Engineer: A phenylalanine on a helix is the most distinctive feature of this site. The target is the DUF7674 domain-containing protein from Siphonobacter, and the binder is a 94-residue minibinder. What does that ring sit among?

Target: MEIRNADVVPLVRTRVPEAQGDLARISPELGPCKVMALLSELTHRFADHHDFIAVKHCFVAADELLADGSHQIRNAVCANYVYSLASLLDRHDESAEVLIHLMPLQLRSEYIRQISNSLP
Starting binder: NRSKAVAVAYLKEGKAKLEEFMKKNKDKAKDPIADILEVADILMALEEGLEKIKKRMPPEERKEIRKIIRDLSSATTPEELLKLLEKYIEELKN

Co-folded model of the target and the binder:
């Protein structure tokens, strides 16, 4: 079943219990782009604190939205989530390797696609 | 059918790798980072294999494999992944 805009906030809340406070204050009507930007901020925060379980939960939420979301939702994941993770994932060090390995298949494929397209 | 048999083979291979990891670490102090890395490595291979099988199936049969990939992908601990592997190995055999 295709995920709709109204389903995005509840899905993220369910998948990322570590961010209950941040997510409790957002409207379910908040657009997918803003929700994905918030998820990226949360992912950065969790990664900075080495909370890899919480990072995995964020990645799983984004992967589900990318796999089953409407075209608008999938574009938001690509443009506002995956693109904004570059500062964590492009470092070519051990922590970036861990983060990349935590990514589920659809999310990881999109990250690889984006880094391939950013070559000069 | 043959696609399900191949899927079971992938799941069993992943289970064997996971059990070997858990056995080697049975008496060691808990190491969540080592655990999540091993889970992630097993998941990469499983997801790739199951995706290939899914693409070869008729579209109407793909839903079951898609659900399996989704559920497996959410695992963060060896114990969680093991339970899911055992569940889906048994379900696909029947």

Analyst: It is Phe52 of the target, with Ile53, Lys56, Val98, Leu102 and Leu105 making up much of the greasy surface nearby. Glu64 and Asp68 form an acidic edge, and Arg108 adds positive charge. In the starting model, binder helix 2 lays Ile33 on Phe52, Ile36 on Ile53, Lys56 and Leu102, Leu37 on Val98, and Glu51 on Leu105. Binder helix 3 points Arg70 at the acidic edge. The structures are modelled, and every effect comes from comparing a prediction model's interface scores, not from measurement.

Engineer: The starting design is the first incumbent. Take p.Glu47Gly + p.Glu48Trp, both on binder helix 2. Glu47 hydrogen-bonds to the backbone of target Leu105, packs against that residue and forms a salt bridge with target Arg108. Glu48 only grazes Arg108. What would you expect the pair to do to the strength of binding, if anything?

Analyst: Probably weaken it, by a large predicted margin, so the incumbent stays. The model finds no reliable placement for the new binder. One likely factor is that glycine has no side chain to replace Glu47's charge and hydrogen bond, but the pair can't be untangled here.

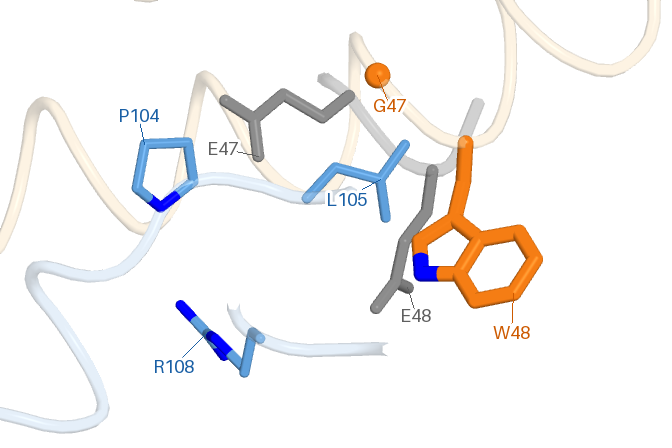
Close-up of p.Glu47Gly + p.Glu48Trp, old side chains gray, new ones orange and the target's Pro104, Leu105 and Arg108 blue. Dashes in these pictures mark polar contacts in a single prediction; a bond that most other predictions lack is treated as absent in the text.

Engineer: Next is p.Arg66Leu + p.Ala75Gly. Arg66, on binder helix 3, lightly touches target Asp68. Ala75, in the loop after that helix, lightly touches target Lys56. How would you describe the impact on binding?

Analyst: Negative, most likely, and large in the predictions. The incumbent is unchanged, and again no dependable pose emerges. Leucine can't offer Asp68 a positive charge, which may contribute, but such light contacts don't explain so big a drop, and neither edit can be singled out.

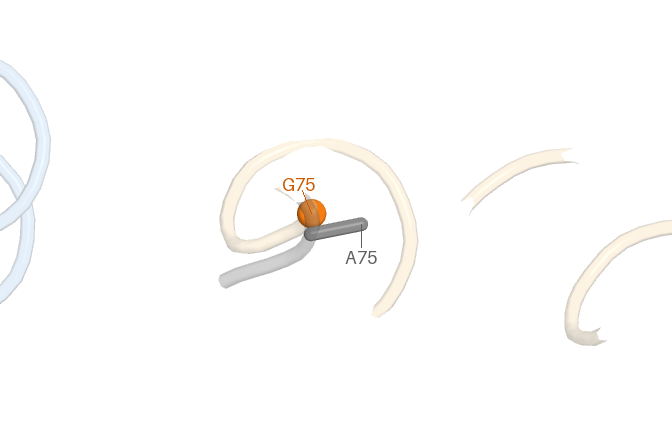
Close-up of p.Ala75Gly, with no target residue close enough to be drawn.

Engineer: Now p.Ala40Glu, in the middle of binder helix 2, where Ala40 packs against target His101 and Leu102. Describe the binding consequence.

Analyst: Decline, and a large one by prediction; the incumbent holds. The model can't place this binder with confidence either. Glutamate is bigger than alanine and charged, probably a poor match for a spot beside greasy Leu102.

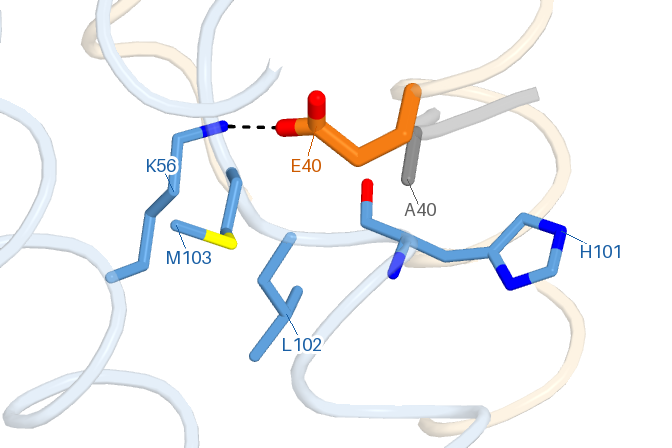
Close-up of p.Ala40Glu with the target's Lys56, His101, Leu102 and Met103.

Engineer: One turn further along helix 2, Met44 packs on target His101 and Arg108. What would p.Met44Phe do to the strength of binding, if anything?

Analyst: Probably strengthen it, by a plain predicted margin, so this design becomes the incumbent. Phe44 rests on the same two target residues. Elsewhere, the binder's Ile36 now reaches Phe52, Ile69 reaches Leu105 and Ser73 reaches Pro104. An aromatic ring may simply suit the histidine and arginine better than methionine's flexible chain.

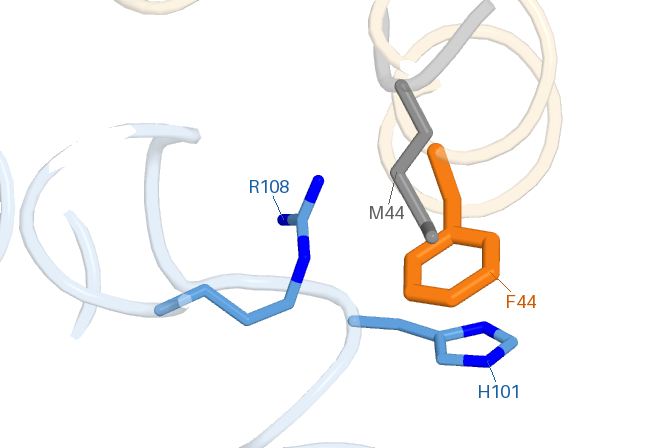
Close-up of p.Met44Phe with the target's His101 and Arg108.

Engineer: With Phe44 in place, consider p.Arg70Ser on helix 3. Arg70 forms a salt bridge with target Asp68. How would you describe the edit's impact on binding?

Analyst: Negative, most likely, by a plain margin, and the Phe44 design remains the incumbent. Ser70 hydrogen-bonds to target Glu64 instead, and the whole pose shifts. Phe44 trades His101 for Leu105, Ile36 leaves Phe52, and Ala40 leaves His101. Glu47 regains its bond to the Leu105 backbone but comes near Asp63, another negative charge. The likely cost is that serine has no charge to pair with Asp68.

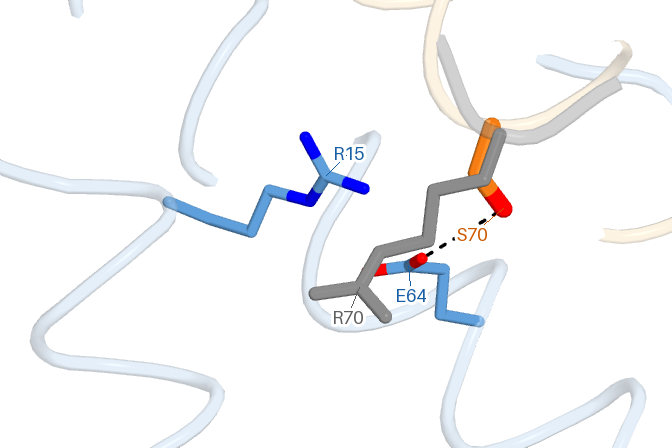
Close-up of p.Arg70Ser, the old binder laid onto the new pose, with the target's Arg15 and Glu64.

Engineer: Back to the loop after helix 3, with p.Ala75Asp alone. Ala75 still makes only light contact with Lys56. A verdict on the binding consequence?

Analyst: Decline, predicted to be large, with no change of incumbent. No trustworthy pose comes out of the model. An aspartate near a lysine might look attractive on charge alone, so the contacts don't explain this result.

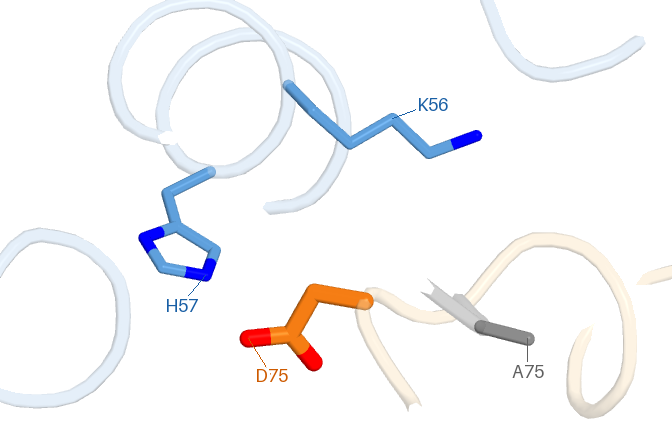
Close-up of p.Ala75Asp, laid onto the earlier design's pose, with the target's Lys56 and His57.

Engineer: What about p.Ser73Asn, near the end of helix 3? Ser73 makes a backbone hydrogen bond to target Lys56 and packs against Pro104. What would you expect it to do to binding strength, if anything?

Analyst: Probably strengthen it, plainly, in the predictions, so the design with Phe44 and Asn73 is the new incumbent. Asn73 itself has only light contact with Lys56, Val60, Asp63 and Pro104. The pose shifts, bringing Phe44 onto Pro104 and Leu105 and Glu47 near like-charged Asp63. Ile36 loses Phe52, Ala40 loses His101, and Asp41 loses a hydrogen bond to His101. The greasy contacts gained by Phe44 may outweigh those losses, though that is only an inference.

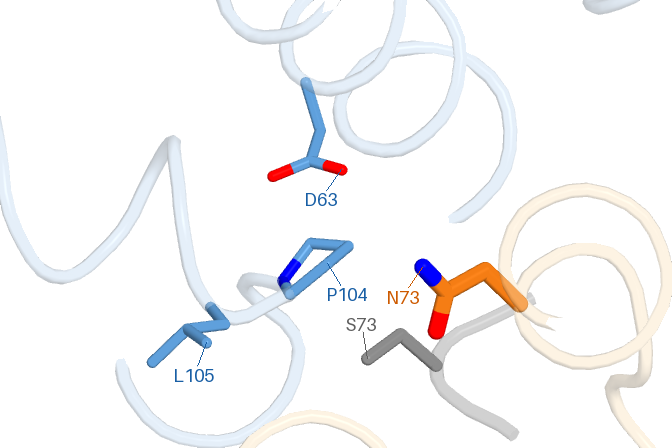
Close-up of p.Ser73Asn with the target's Asp63, Pro104 and Leu105.

Engineer: On that incumbent, p.Asp41Tyr + p.Glu48Phe changes two helix 2 positions. Asp41 grazes target His101, and Glu48 packs on Leu105. How would you describe the impact on binding?

Analyst: Negative, most likely, and large by prediction; the incumbent stands. Tyr41 finds no lasting partner on the target, and Phe48 touches Leu105 only lightly. Phe44 also leaves Pro104, and Arg66 leaves Asp68. The two bulky rings probably fit poorly, but which one does more harm is unclear.

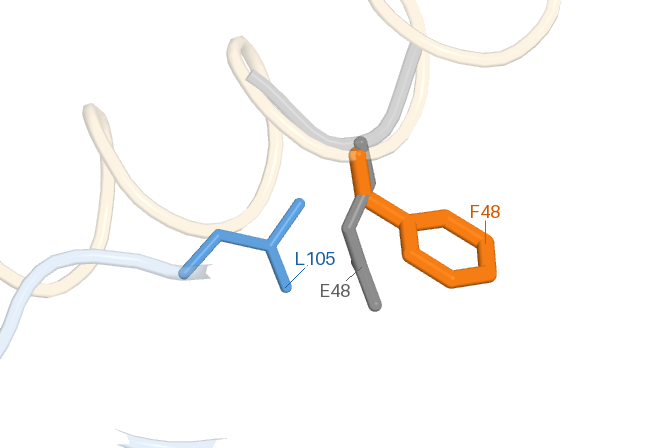
Close-up of p.Glu48Phe with the target's Leu105.

Engineer: Then p.Ile36Leu + p.Ser74Gly. Ile36, on helix 2, packs on target Ile53, Lys56 and Leu102. Ser74, on helix 3, has no lasting target contact. The binding consequence?

Analyst: Improvement, and a large one in the predictions, so this design takes over as the incumbent. Leu36 keeps all three partners and adds Phe52. Gly74 lightly touches Arg15 and Val60. Asp41 hydrogen-bonds to His101 and the backbone of Arg70 to Arg15, while Thr76 lets go of Lys56. Leucine's shape may suit the greasy pocket better, but the gain belongs to the pair.

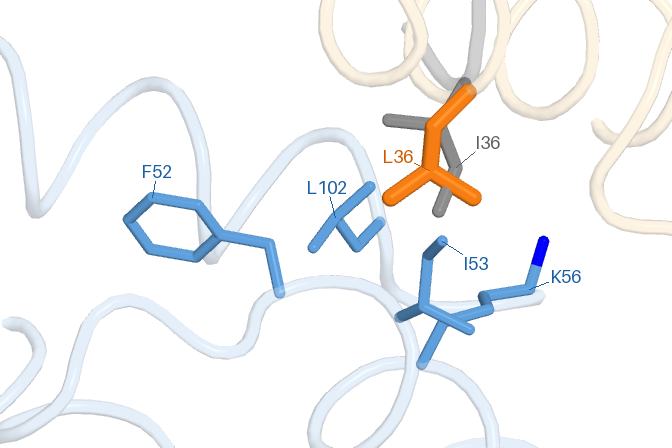
Close-up of p.Ile36Leu with the target's Phe52, Ile53, Lys56 and Leu102.

Engineer: Keep Gly74 and change only position 36, with p.Leu36Val. Leu36 now packs on Phe52, Ile53, Lys56 and Leu102. What would this do to the strength of binding, if anything?

Analyst: Probably weaken it, by a large predicted margin, leaving the incumbent in place. Val36 keeps Ile53, Lys56 and Leu102 but loses Phe52. Thr76 picks up Ile53, while the hydrogen bonds from Asp41 to His101 and from Arg70's backbone to Arg15 disappear. Valine is smaller than leucine, and probably covers too little of the greasy surface.

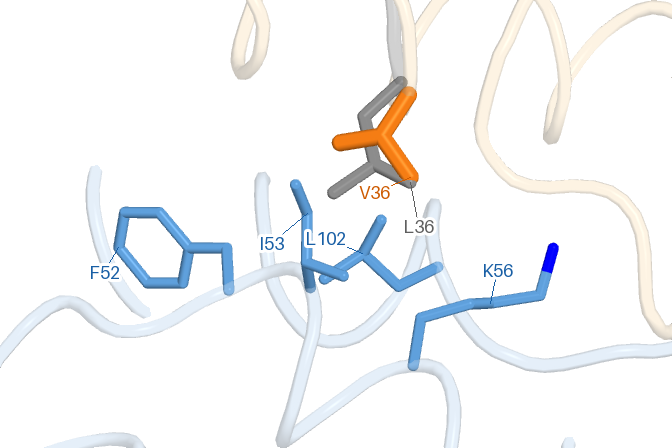
Close-up of p.Leu36Val with the target's Phe52, Ile53, Lys56 and Leu102.

Engineer: Glu47 now sits near target Asp63, negative beside negative, while bonding to the Leu105 backbone and packing on Leu105. How would you describe the impact of p.Glu47Gln?

Analyst: Negative, most likely, by a plain predicted margin, so the incumbent is kept. Gln47 holds both Leu105 contacts and even hydrogen-bonds to Asp63. Removing the like-charge clash looks helpful on paper, so the contacts leave this decline unexplained.

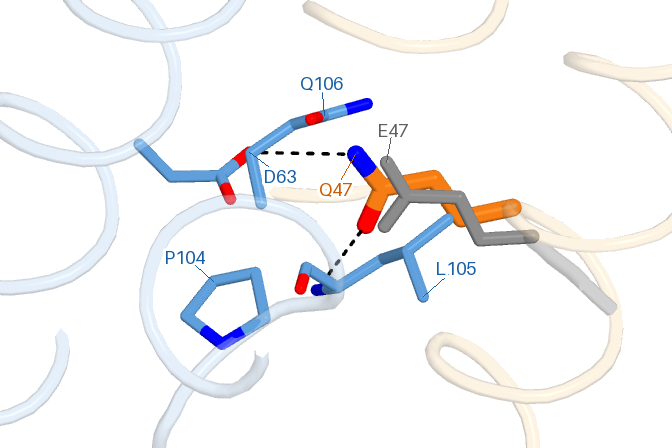
Close-up of p.Glu47Gln with the target's Asp63, Pro104, Leu105 and Gln106.

Engineer: Beside it, Glu48 packs on Leu105. A verdict on the binding consequence of p.Glu48Lys?

Analyst: None, as far as the predictions can tell, and the incumbent remains. Lys48 packs on Leu105 just as Glu48 does. Since Leu105 is uncharged, the sign of the charge probably matters little.

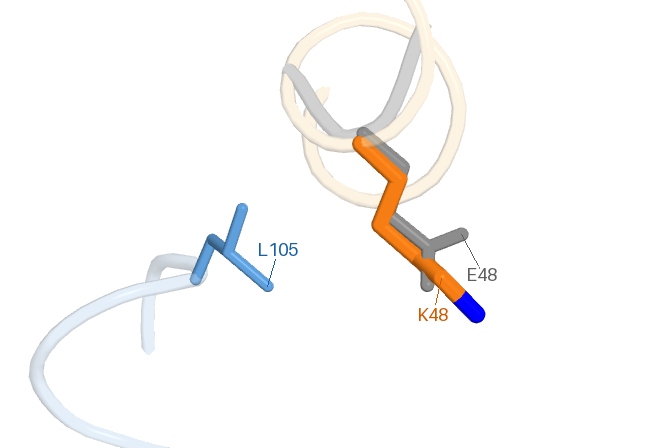
Close-up of p.Glu48Lys with the target's Leu105.

Engineer: Consider p.Lys30Ala, in the loop before helix 2, where Lys30 has no lasting contact with the target. What would you expect it to do to binding strength, if anything?

Analyst: Probably nothing, according to the model, and the incumbent is retained. Ala30 has no steady target contact either, which likely explains the flat result.

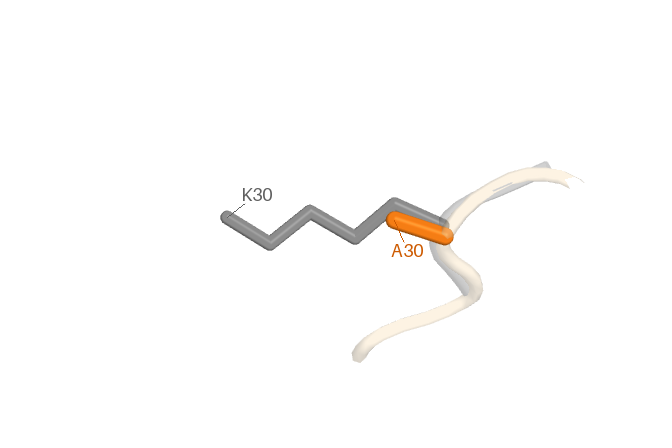
Close-up of p.Lys30Ala, with no target residue close enough to be drawn.

Engineer: Return to position 48, where Glu48 lies on Leu105, and try p.Glu48Arg. How would you describe its impact on binding?

Analyst: Negligible, most likely, in the predictions, so the incumbent doesn't change. Arg48 also packs on Leu105. It seems that a long, polar side chain of either charge will do here.

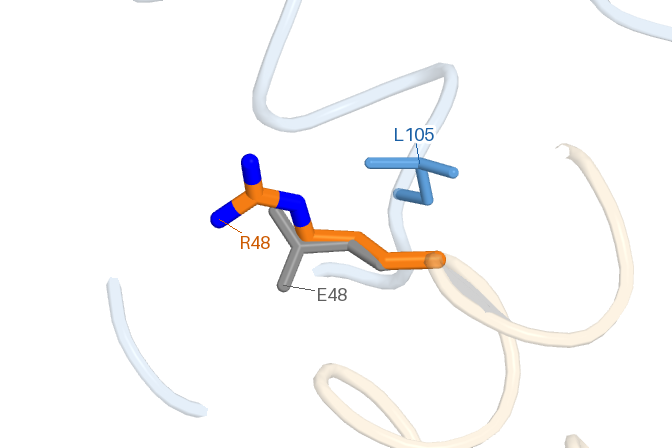
Close-up of p.Glu48Arg with the target's Leu105.

Engineer: In the loop after helix 3, Thr76 lightly touches target Ile53, Lys56 and His57. Describe the binding consequence of p.Thr76Phe.

Analyst: Decline, large by prediction, and the incumbent stays put. Phe76 actually packs on more of the target: Ile53, Lys56, His57 and Val60. But Glu48 loses Leu105, Arg66 loses Asp68, and Arg70's backbone loses Arg15. The big ring probably gains its own contacts at the expense of others.

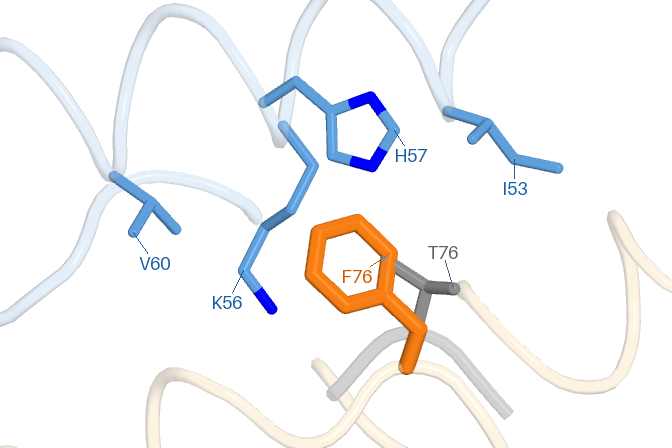
Close-up of p.Thr76Phe with the target's Ile53, Lys56, His57 and Val60.

Engineer: Now p.Glu47Gln + p.Arg70Ser together. Glu47 has the Leu105 contacts and the nearby Asp63. Arg70 bonds through its backbone to Arg15, packs on Glu64 and forms a salt bridge with Asp68. What would the pair do to the strength of binding, if anything?

Analyst: Probably weaken it, plainly, in the predictions, so the incumbent survives. Gln47 bonds to Asp63 and keeps Leu105, while Ser70 bonds to and packs on Glu64. Leu37 gains His101, and new salt bridges link Lys54 to Asp68 and Asp71 to Arg15, but Leu36 loses Ile53 and Lys56. Losing Arg70's charge may contribute, though the pair doesn't apportion the blame.

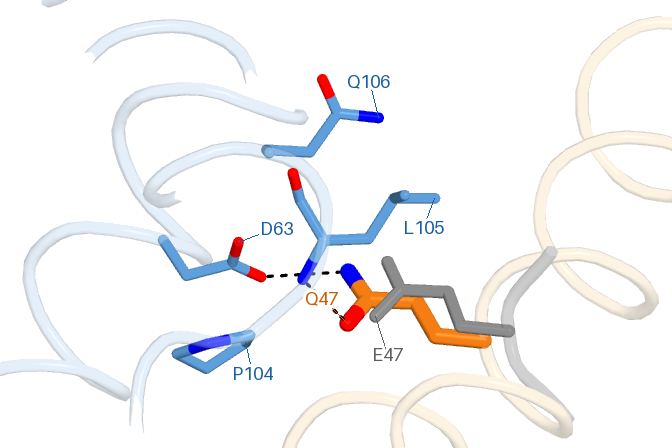
Close-up of p.Glu47Gln, from the design that also carries p.Arg70Ser, with the target's Asp63, Pro104, Leu105 and Gln106.

Engineer: Which design is best overall, and what does it carry?

Analyst: The incumbent with p.Ile36Leu, p.Met44Phe, p.Ser73Asn and p.Ser74Gly, predicted to be far better than the start.

Final binder: NRSKAVAVAYLKEGKAKLEEFMKKNKDKAKDPIADLLEVADILFALEEGLEKIKKRMPPEERKEIRKIIRDLNGATTPEELLKLLEKYIEELKN

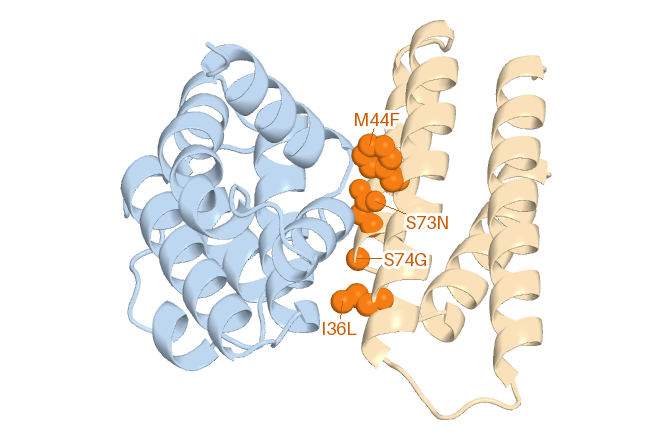
The whole final complex, target pale blue and binder pale orange, with the side chains that differ from the start as orange spheres.

Engineer: So what does this target want from a binder?

Analyst: The predictions favor a greasy helix 2 face. Leucine at 36 covers Phe52, Ile53, Lys56 and Leu102, and valine there is too little. Phenylalanine at 44 is preferred to methionine. Ile33 and Leu37 also cover greasy residues, though no edit tests them. Position 40 should stay small and uncharged, since glutamate fares badly.

Around Leu105, glutamate at 47 is favored over glutamine, for reasons the contacts don't show. Position 48 accepts glutamate, lysine or arginine; aromatics there appear only in losing pairs, so the case against them is suggestive.

On helix 3, keep arginine at 70 to face Asp68, and asparagine at 73 rather than serine. Arg66 also pairs with Asp68, but its own importance isn't isolated, nor is the benefit of glycine at 74. In the loop that follows, avoid aspartate at 75 and phenylalanine at 76. More contact at one position doesn't guarantee a better predicted interface. Whether any of these designs really binds is still unknown.